The surface that this nanobody covered on D-ribose pyranase from Vibrionaceae was made of loops, a short strand and parts of helices, with hydrophobic side chains lying among charged ones. All structures and changes in binding described here came from computational predictions, and none was measured.

Target sequence: MLKHIDPLLNAELLFALQNMGHGDRLAIVDANFPARSHAQFCHISLPGVNASQVLSSVLKHFPLDAFTETPMWIMAEDGSAQPTDAASDFFEVKRNSEEAKYSTELMDRQEFYTATRGCQLVISTNDMRPYACMILQKGVIFD

Starting nanobody: EVQLVESGGGVVQPGGSLRLSCVASRIDIKDDMMAWYRQTPGNQRDWLATIAATGRTKYADSVKGRFTVSRDNAKNTVYLQMNSLRPEDTALYYCRDYDWDYWGQGTLVTVSS

Modelled complex:
């Protein structure tokens, strides 16, 4: 245990997050997402937590990219651009974080699968909600 | 207090056009994902269109090709241009900010002869 670090962020996850550079992306994905076949670089499985919990913990330390138009994407339901229940929860998590000001966009499921192959880190969760996936792009810390 | 205020609703004949506006106050929406919904009597709100901060748009099949969402960030405003209006488009129209979970109070559109 470390002071000020969310216990969900275990040593393996902290190591993976720290190794990401400016512009690198990570995905946090639900229980049904094909993480093994789409994680080209690093896959960490976090059983017993949902994607909202992981997002909340990650955003305490992970800076979103200020040099891109959109540093966060949430998976859209097939045939719709309205947020799912999970996506609505992700918006709530972000608005309560230090990264609230950064824009968020919905991404179609197939586009999301493709984008995940470029992520430096894929975190799989036991979130049972459909479409409970998002991608974050890492920024820099100036302060 | 943060507000989203819709305007531009009214009575129009089938085939007509209306332009709705949603003006935000006490919040800057330039980085927010914005949407339009509508509600008919006895039903839940239906999603119509979404516009991302980047300007990328998406539409429900029921309005695609007839409705156009746009934004003017300098005026802190989102628009819905509604063309080829039909009686089934009669509804209360709402603006929503997804990032902060704000809703407007709605503007009524009535399409009748």
């Amino acid at each position: 245990m470390l002071k000020h670090i969310d216990p969900l962020l275990n040593a393996e996850l902290l190591f993976a997050l720290q190794n990401m550079g400016h512009g690198d992306r990570l995905a946090i994905v639900d229980a049904n997402f094909p993480a093994r076949s789409h994680a080209q670089f690093c896959h960490i499985s976090l059983p017993g937590v949902n994607a909202s919990q992981v997002l909340s913990s990650v955003l305490k330390h992970f800076p979103l990219d200020a040099f891109t138009e959109t540093p966060m994407w949430i998976m859209a339901e097939d045939g719709s651009a309205q947020p799912t229940d999970a996506a609505s929860d992700f918006f709530e998590v972000k608005r309560n974080s230090e990264e609230a000001k950064y824009s968020t966009e919905l991404m179609d499921r197939q586009e999301f699968y493709t984008a995940t192959r470029g992520c430096q880190l894929v975190i799989s969760t036991n979130d049972m909600r459909p479409y409970a996936c998002m991608i974050l792009q890492k920024g820099v810390i100036f302060d | 207090e943060v507000q989203l205020v819709e305007s531009g609703g009214g009575v129009v004949q089938p085939g007509g056009s209306l332009r709705l506006s949603c003006v935000a106050s006490r919040i800057d929406i330039k980085d927010d994902m914005m949407a339009w919904y509508r509600q008919t009597p006895g039903n839940q709100r239906d999603w119509l269109a979404t516009i991302a901060a980047t300007g990328r748009t998406k539409y429900a099949d029921s309005v695609k090709g007839r409705f156009t969402v746009s934004r003017d960030n300098a005026k802190n405003t989102v628009y819905l241009q509604m063309n080829s209006l039909r009686p089934e488009d009669t509804a209360l129209y709402y603006c929503r900010d997804y990032d902060w979970d704000y809703w407007g109070q709605g503007t009524l559109v009535t399409v009748s002869s």

Residues were numbered sequentially along each chain, without an antibody numbering scheme. Each variant was made from, and compared with, the best design up to that point, called the template.

In the starting model, the binder's CDR3 lay against the target's Pro83, Phe91, Lys94 and Arg95, while CDR2 faced the acidic Glu105, Asp108 and Glu111. Met33 in CDR1 touched the target's Phe91 and Leu106, and the framework's Trp47 rested on the target loop from Ser80 to Gln82.

The first variant had serine in place of Thr50 and tryptophan in place of Tyr98, a pair predicted to be tolerated. Thr50, in CDR2, had only grazed the target's Ala81, and serine made no lasting contact. In CDR3, tryptophan kept the tyrosine's packing on the target's Pro83 and Phe91 and its backbone hydrogen bond to Arg95. The larger ring also reached Leu106, but the binder's Met33 lost Phe91, so gain and loss may have cancelled. The template was kept.

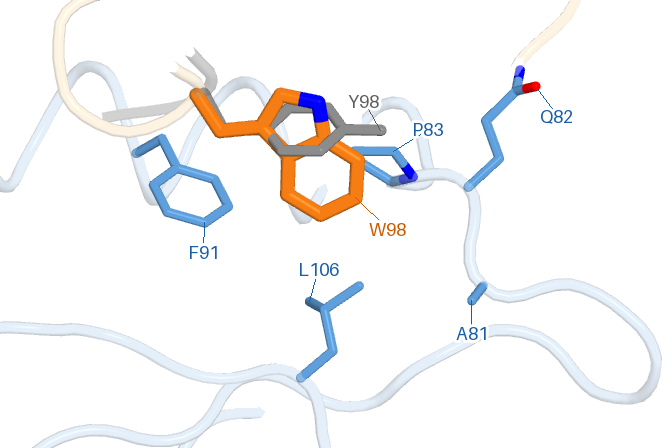
Tryptophan in place of Tyr98 near the target's Pro83, Phe91 and Leu106, with the old side chain gray, the new one orange and target residues blue. Throughout, dashed lines are the polar contacts of just the one model drawn; a bond that most other predictions lack is treated as absent in the text.

With serine in place of Thr54 and phenylalanine in place of Trp100, predicted affinity hardly moved. Serine, in CDR2, preserved the hydrogen bond to the target's Glu105 but gave up packing on Glu69. Phenylalanine lay on the target's Arg95 and Ala100 as tryptophan had, and the binder's Asp31 picked up the target's Ser103. A hydroxyl and an aromatic ring apparently still did the same jobs, and neither mutation was adopted.

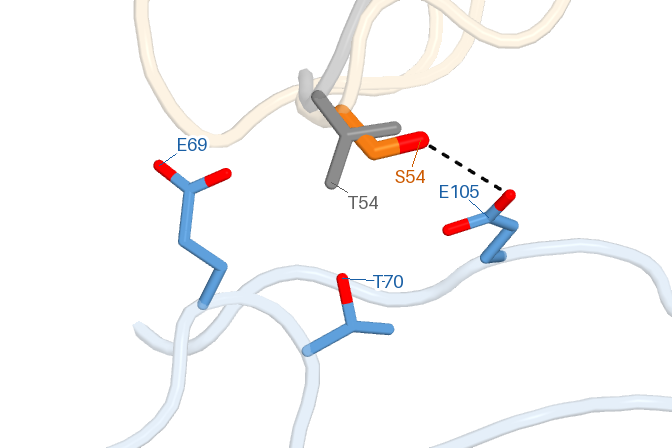
Serine in place of Thr54, beside the target's Glu69, Thr70 and Glu105.

Serine in place of Tyr98, on its own, was predicted to be severely damaging. The model could not place this variant on the target with confidence. Serine is small and polar, so it probably left bare the hydrophobic faces of the target's Pro83 and Phe91 that tyrosine had covered.

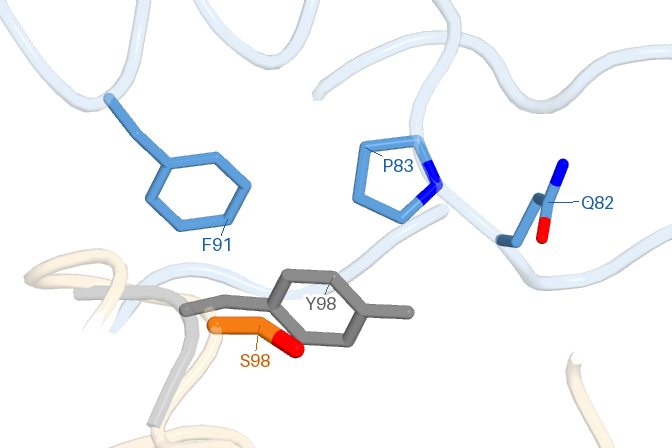
Serine in place of Tyr98, laid onto the template's pose near the target's Gln82, Pro83 and Phe91.

A variant combining proline in place of Thr54 with serine in place of Tyr98 was predicted to bind much more weakly. Again no reliable pose emerged. Proline lacks the hydroxyl with which threonine could bond to the target's Glu105, but the serine had already caused such a loss alone, leaving the proline's effect unknown.

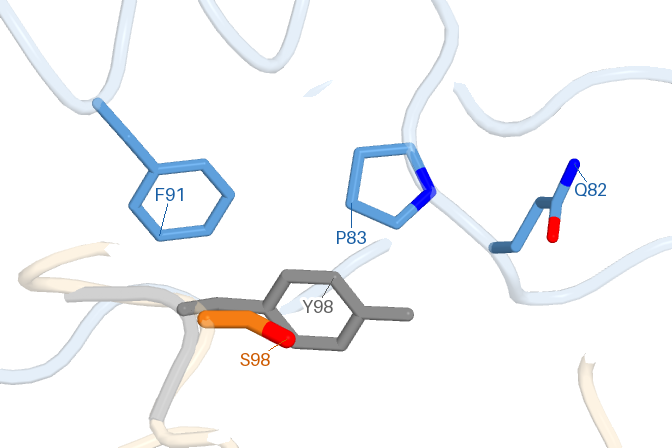
Serine in place of Tyr98 in the double variant, overlaid on the template's pose with the target's Gln82, Pro83 and Phe91.

Phenylalanine in place of Tyr98, together with tyrosine in place of Trp100, was predicted to destabilize the complex. Residue 98 still touched the target's Pro83 but lost Phe91 and the backbone hydrogen bond to Arg95. Residue 100 held on to the target's Arg95 but no longer reached Ala100. CDR3 seemed to have loosened at both positions, and the pair was dropped.

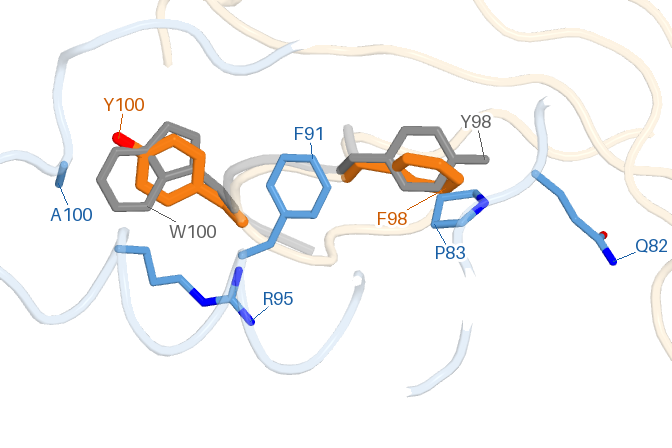
Phenylalanine in place of Tyr98 and tyrosine in place of Trp100, with the target's Pro83, Phe91, Arg95 and Ala100.

Tried alone, phenylalanine in place of Tyr98 was predicted to be tolerated. The packing on the target's Pro83 and Phe91 survived, as did the backbone bond to Arg95, suggesting that the hydroxyl was dispensable. The previous loss therefore probably came from tyrosine at position 100 or from the combination. The starting design remained the template.

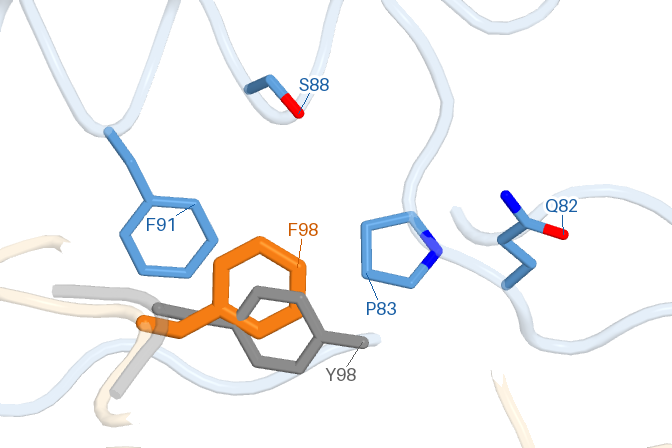
Phenylalanine in place of Tyr98, near the target's Pro83, Ser88 and Phe91.

Isoleucine in place of Met33 increased predicted affinity. Methionine had packed on the target's Phe91 and Leu106, whereas isoleucine packed on Phe91, Thr104 and Glu105. Elsewhere, the binder's Tyr37 gained a hydrogen bond to the target's Gln82, Thr50 bonded to the backbone of Ala81, and Asp31 touched Ser103, although Asp99 lost Phe91. The shorter, branched side chain may have let the surrounding surfaces settle together. This variant became the template.

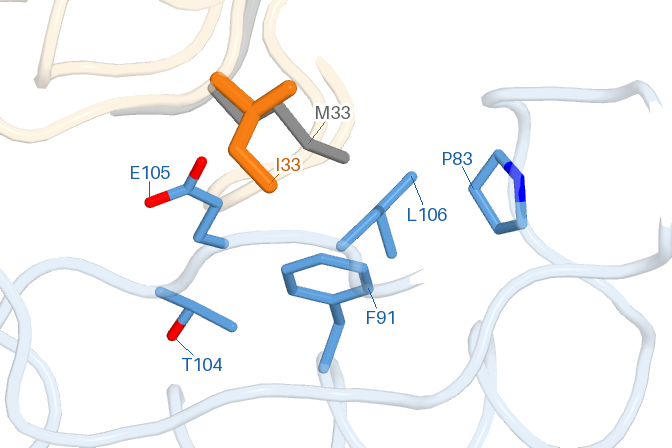
Isoleucine in place of Met33, among the target's Phe91, Thr104, Glu105 and Leu106.

Isoleucine in place of Tyr98 left predicted affinity about level. In the new template, tyrosine bonded to the backbone of the target's Ala81 and packed on Gln82, Pro83, Phe91 and Leu106. Isoleucine kept only Pro83 and Phe91, while the binder's Asp99 regained Phe91 and Asp31 lost Ser103. Hydrophobic cover of the proline and phenylalanine seemed to matter more than an aromatic ring. Tyrosine stayed.

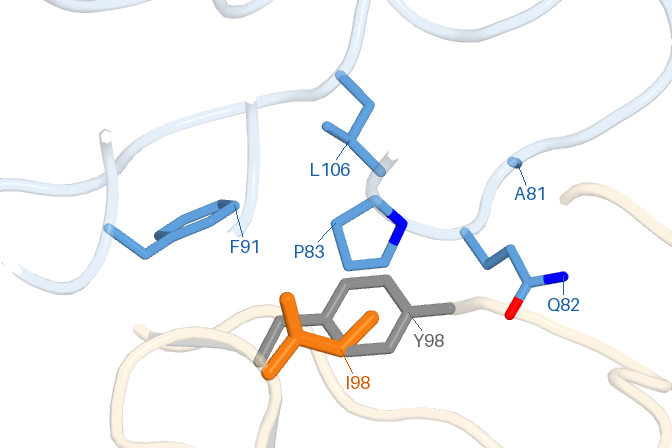
Isoleucine in place of Tyr98, with the target's Ala81, Gln82, Pro83, Phe91 and Leu106.

Glutamate in place of Thr50, paired with tryptophan in place of Tyr98, was predicted to destabilize the complex greatly. The model found no convincing arrangement of the two proteins. Thr50 had sat against the target's Ala81 and bonded to its backbone, where a longer, charged side chain might fit poorly. Tryptophan had been tolerated earlier, which cast suspicion on glutamate, though that was with a different template and partner mutation.

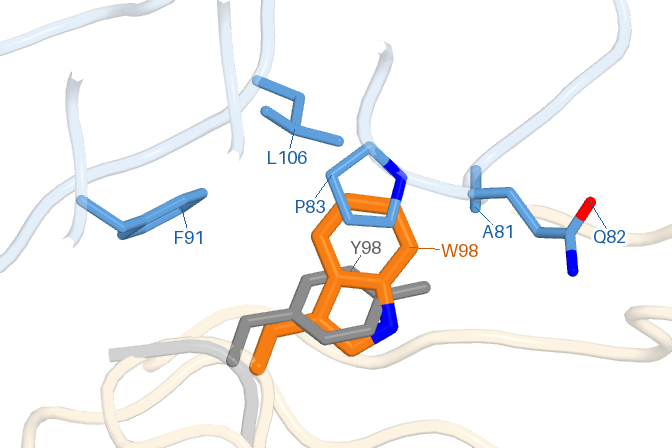
Tryptophan in place of Tyr98, shown with the target's Ala81, Pro83, Phe91 and Leu106.

Predicted affinity decreased sharply with histidine in place of Tyr98. The pose was too uncertain to read contacts from. Histidine is aromatic but smaller and more polar than tyrosine, and was presumably a poor cover for the target's Pro83 and Phe91.

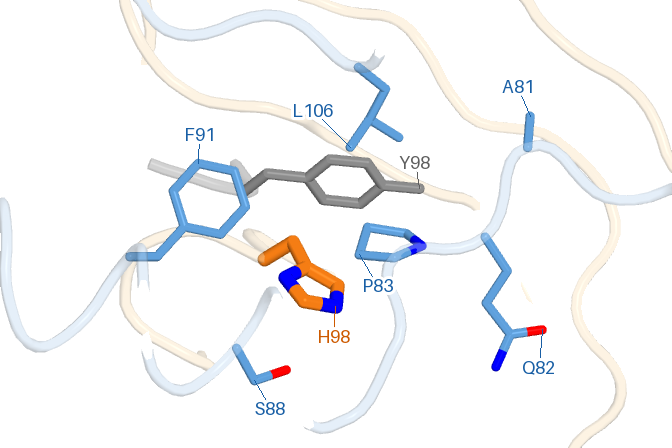
Histidine in place of Tyr98, beside the target's Gln82, Pro83 and Phe91.

Two CDR1 mutations, tyrosine in place of Asp31 and glutamine in place of Ile33, were predicted to be highly damaging together. Residue 31 traded the target's Ser103 for Lys101. Glutamine bonded to the backbone of the target's Leu106 but lost isoleucine's packing on Phe91, Thr104 and Glu105. The binder's Trp47, Thr50 and Trp100 also shed contacts, while Tyr37 and Asp99 gained some. Putting a polar amide where a hydrophobic side chain had met Phe91 was a plausible cause, but neither mutation was tested alone.

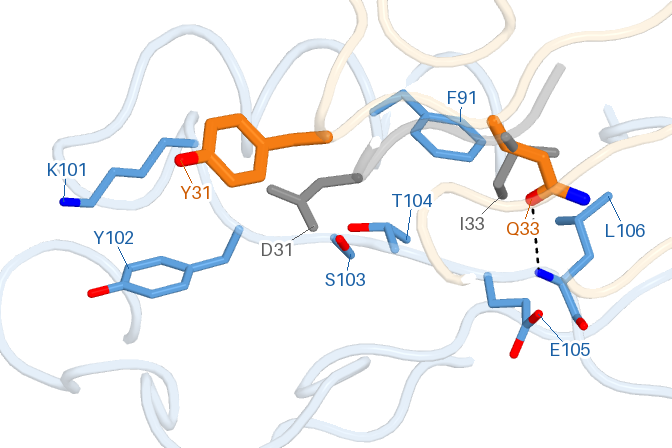
Glutamine in place of Ile33 and tyrosine in place of Asp31, with the target's Phe91, Lys101, Ser103 and Leu106.

The variant with leucine in place of Ile33 and glutamate in place of Asp101 was predicted to bind about as tightly as the template. Leucine packed on the target's Phe91 and Leu106, as methionine once had. In CDR3, the longer glutamate formed a salt bridge with the target's Arg95, which aspartate had scarcely reached. The loss of the binder's hydrogen bonds from Tyr37 and Thr50 may have offset this, and the template stood.

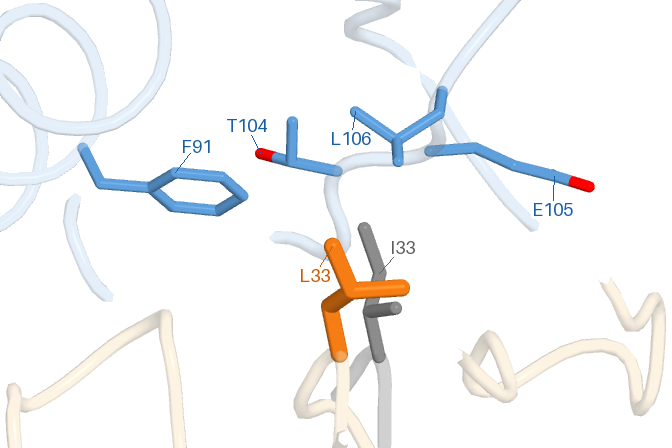
Leucine in place of Ile33, near the target's Phe91, Thr104, Glu105 and Leu106.

For valine in place of Thr54 and methionine in place of Asp101, predicted affinity decreased. Valine packed on the target's Glu69 as threonine had, and methionine found new packing on Pro83, Ser88 and Phe91. However, the binder's Thr50 lost its hold on the target's Ala81, and Asp31 lost Ser103. The added hydrophobic contact may have come at the cost of the fit elsewhere, though the responsible mutation was unclear. Both were discarded.

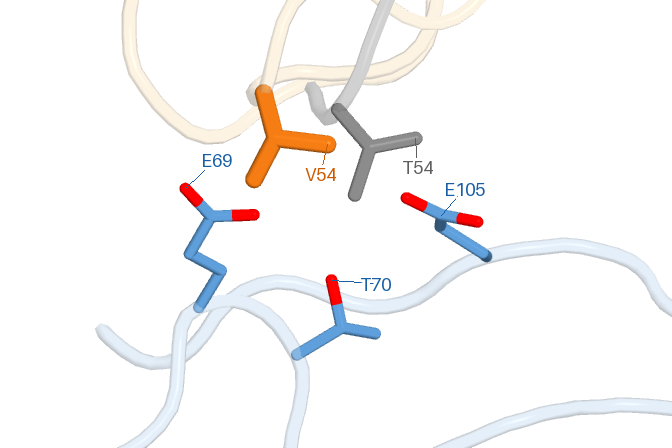
Valine in place of Thr54, with the target's Glu69, Thr70 and Glu105.

In CDR2, threonine in place of Ala52 and tyrosine in place of Lys58 were jointly predicted to stabilize the complex. Alanine had simply packed on the target's Glu105, while threonine added a hydrogen bond to it and touched Leu106. Tyrosine gave up lysine's salt bridge with the target's Asp108, but kept Ala81 and also packed on Leu106. The binder's Tyr98 let go of that leucine, while Ile33 touched it and Arg56 bonded to its backbone, and Arg96 reached the target's Pro83. Fuller enclosure of Leu106 and the new hydrogen bonds probably outweighed the lost salt bridge. Both mutations entered the template.

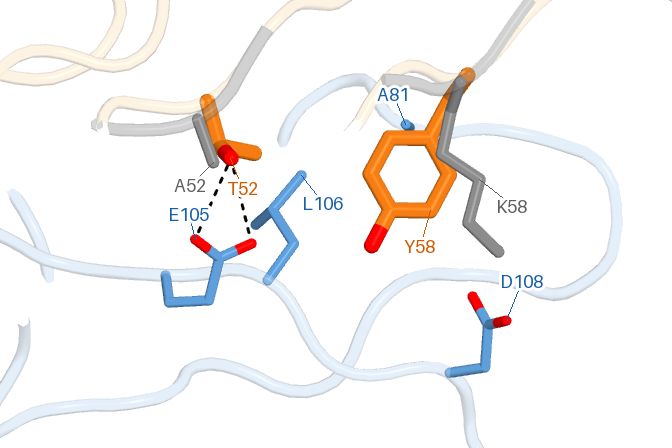
Tyrosine in place of Lys58 and threonine in place of Ala52, against the target's Ala81, Glu105, Leu106 and Asp108.

Arginine in place of Tyr98 was predicted to weaken binding drastically. Of tyrosine's contacts with the target's Ala81, Gln82, Pro83 and Phe91, only Pro83 remained, and the binder's Tyr37 and Thr50 lost their hydrogen bonds. Size alone was apparently not enough when the side chain brought a charge to this hydrophobic patch.

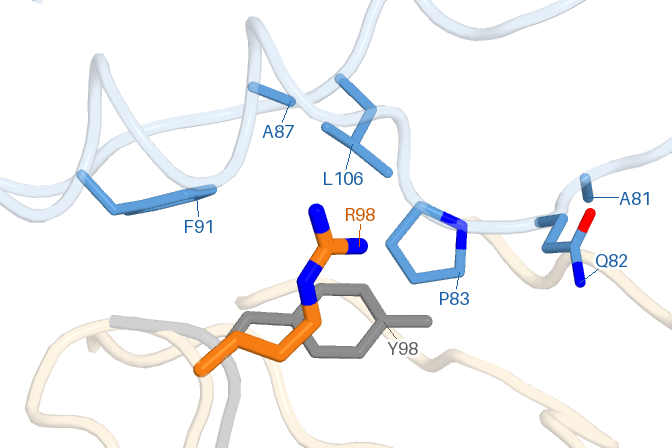
Arginine in place of Tyr98, near the target's Ala81, Gln82, Pro83 and Phe91.

Lysine in place of Asp31 with proline in place of Ala53 was predicted to be advantageous. Lysine kept the packing and backbone hydrogen bond to the target's Ser103, losing aspartate's side-chain bond. Proline only brushed the target's Thr70 and Ser103 to Glu105, so direct contacts explained little. Nearby, the binder's Thr54 gained packing and a backbone hydrogen bond with the target's Glu105, and Tyr58 bonded to Asp108. Proline may have steadied CDR2 in a suitable shape, although its contribution could not be separated from lysine's. Both were carried forward.

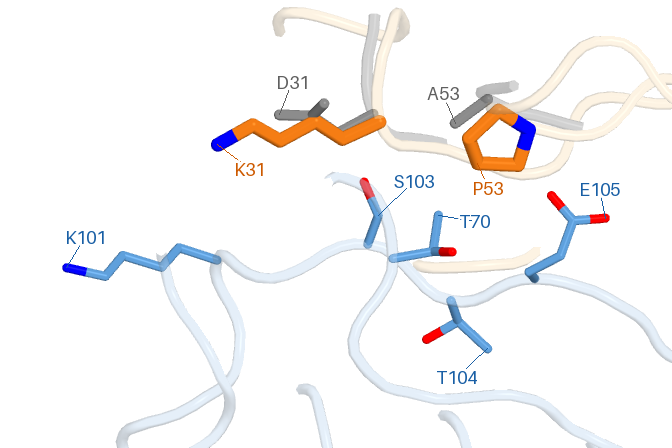
Lysine in place of Asp31 and proline in place of Ala53, with the target's Thr70, Lys101, Ser103 and Glu105.

That variant was the best overall, carrying Lys31, Ile33, Thr52, Pro53 and Tyr58. It had a confidently modelled interface and was predicted to bind much more tightly than the starting nanobody.

Final nanobody: EVQLVESGGGVVQPGGSLRLSCVASRIDIKKDIMAWYRQTPGNQRDWLATITPTGRTYYADSVKGRFTVSRDNAKNTVYLQMNSLRPEDTALYYCRDYDWDYWGQGTLVTVSS

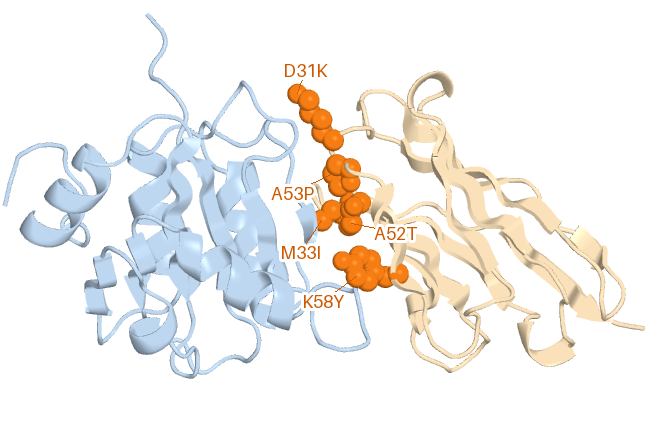
The whole final complex, with the target pale blue, the binder pale orange and the side chains that differ from the start as orange spheres.

Overall, the predictions favored a binder that covered the target's Pro83, Phe91 and Leu106 with hydrophobic side chains and met the surrounding polar groups with hydrogen bonds and salt bridges. Binder position 98 needed a sizeable, mostly nonpolar residue: tyrosine, phenylalanine, isoleucine and, in one pairing, tryptophan served, while serine, histidine and arginine were the clearest things to avoid. Position 33 favored an aliphatic side chain against Phe91, with isoleucine preferred to methionine.

In CDR2, the favored design had threonines at 50, 52 and 54 bonding to the target's Ala81 backbone and Glu105, proline at 53, arginine at 56 pairing with Glu105 and Glu111, and tyrosine at 58 spanning Ala81, Leu106 and Asp108. The binder's Trp47 on the Ser80 loop, Asp99 opposite the target's Lys94 and an aromatic residue at 100 against Arg95 completed the main contacts. The predictions also counted against glutamate at 50, tyrosine at 100, tyrosine at 31 with glutamine at 33, and valine at 54 with methionine at 101, although each of these was seen only in a double mutant.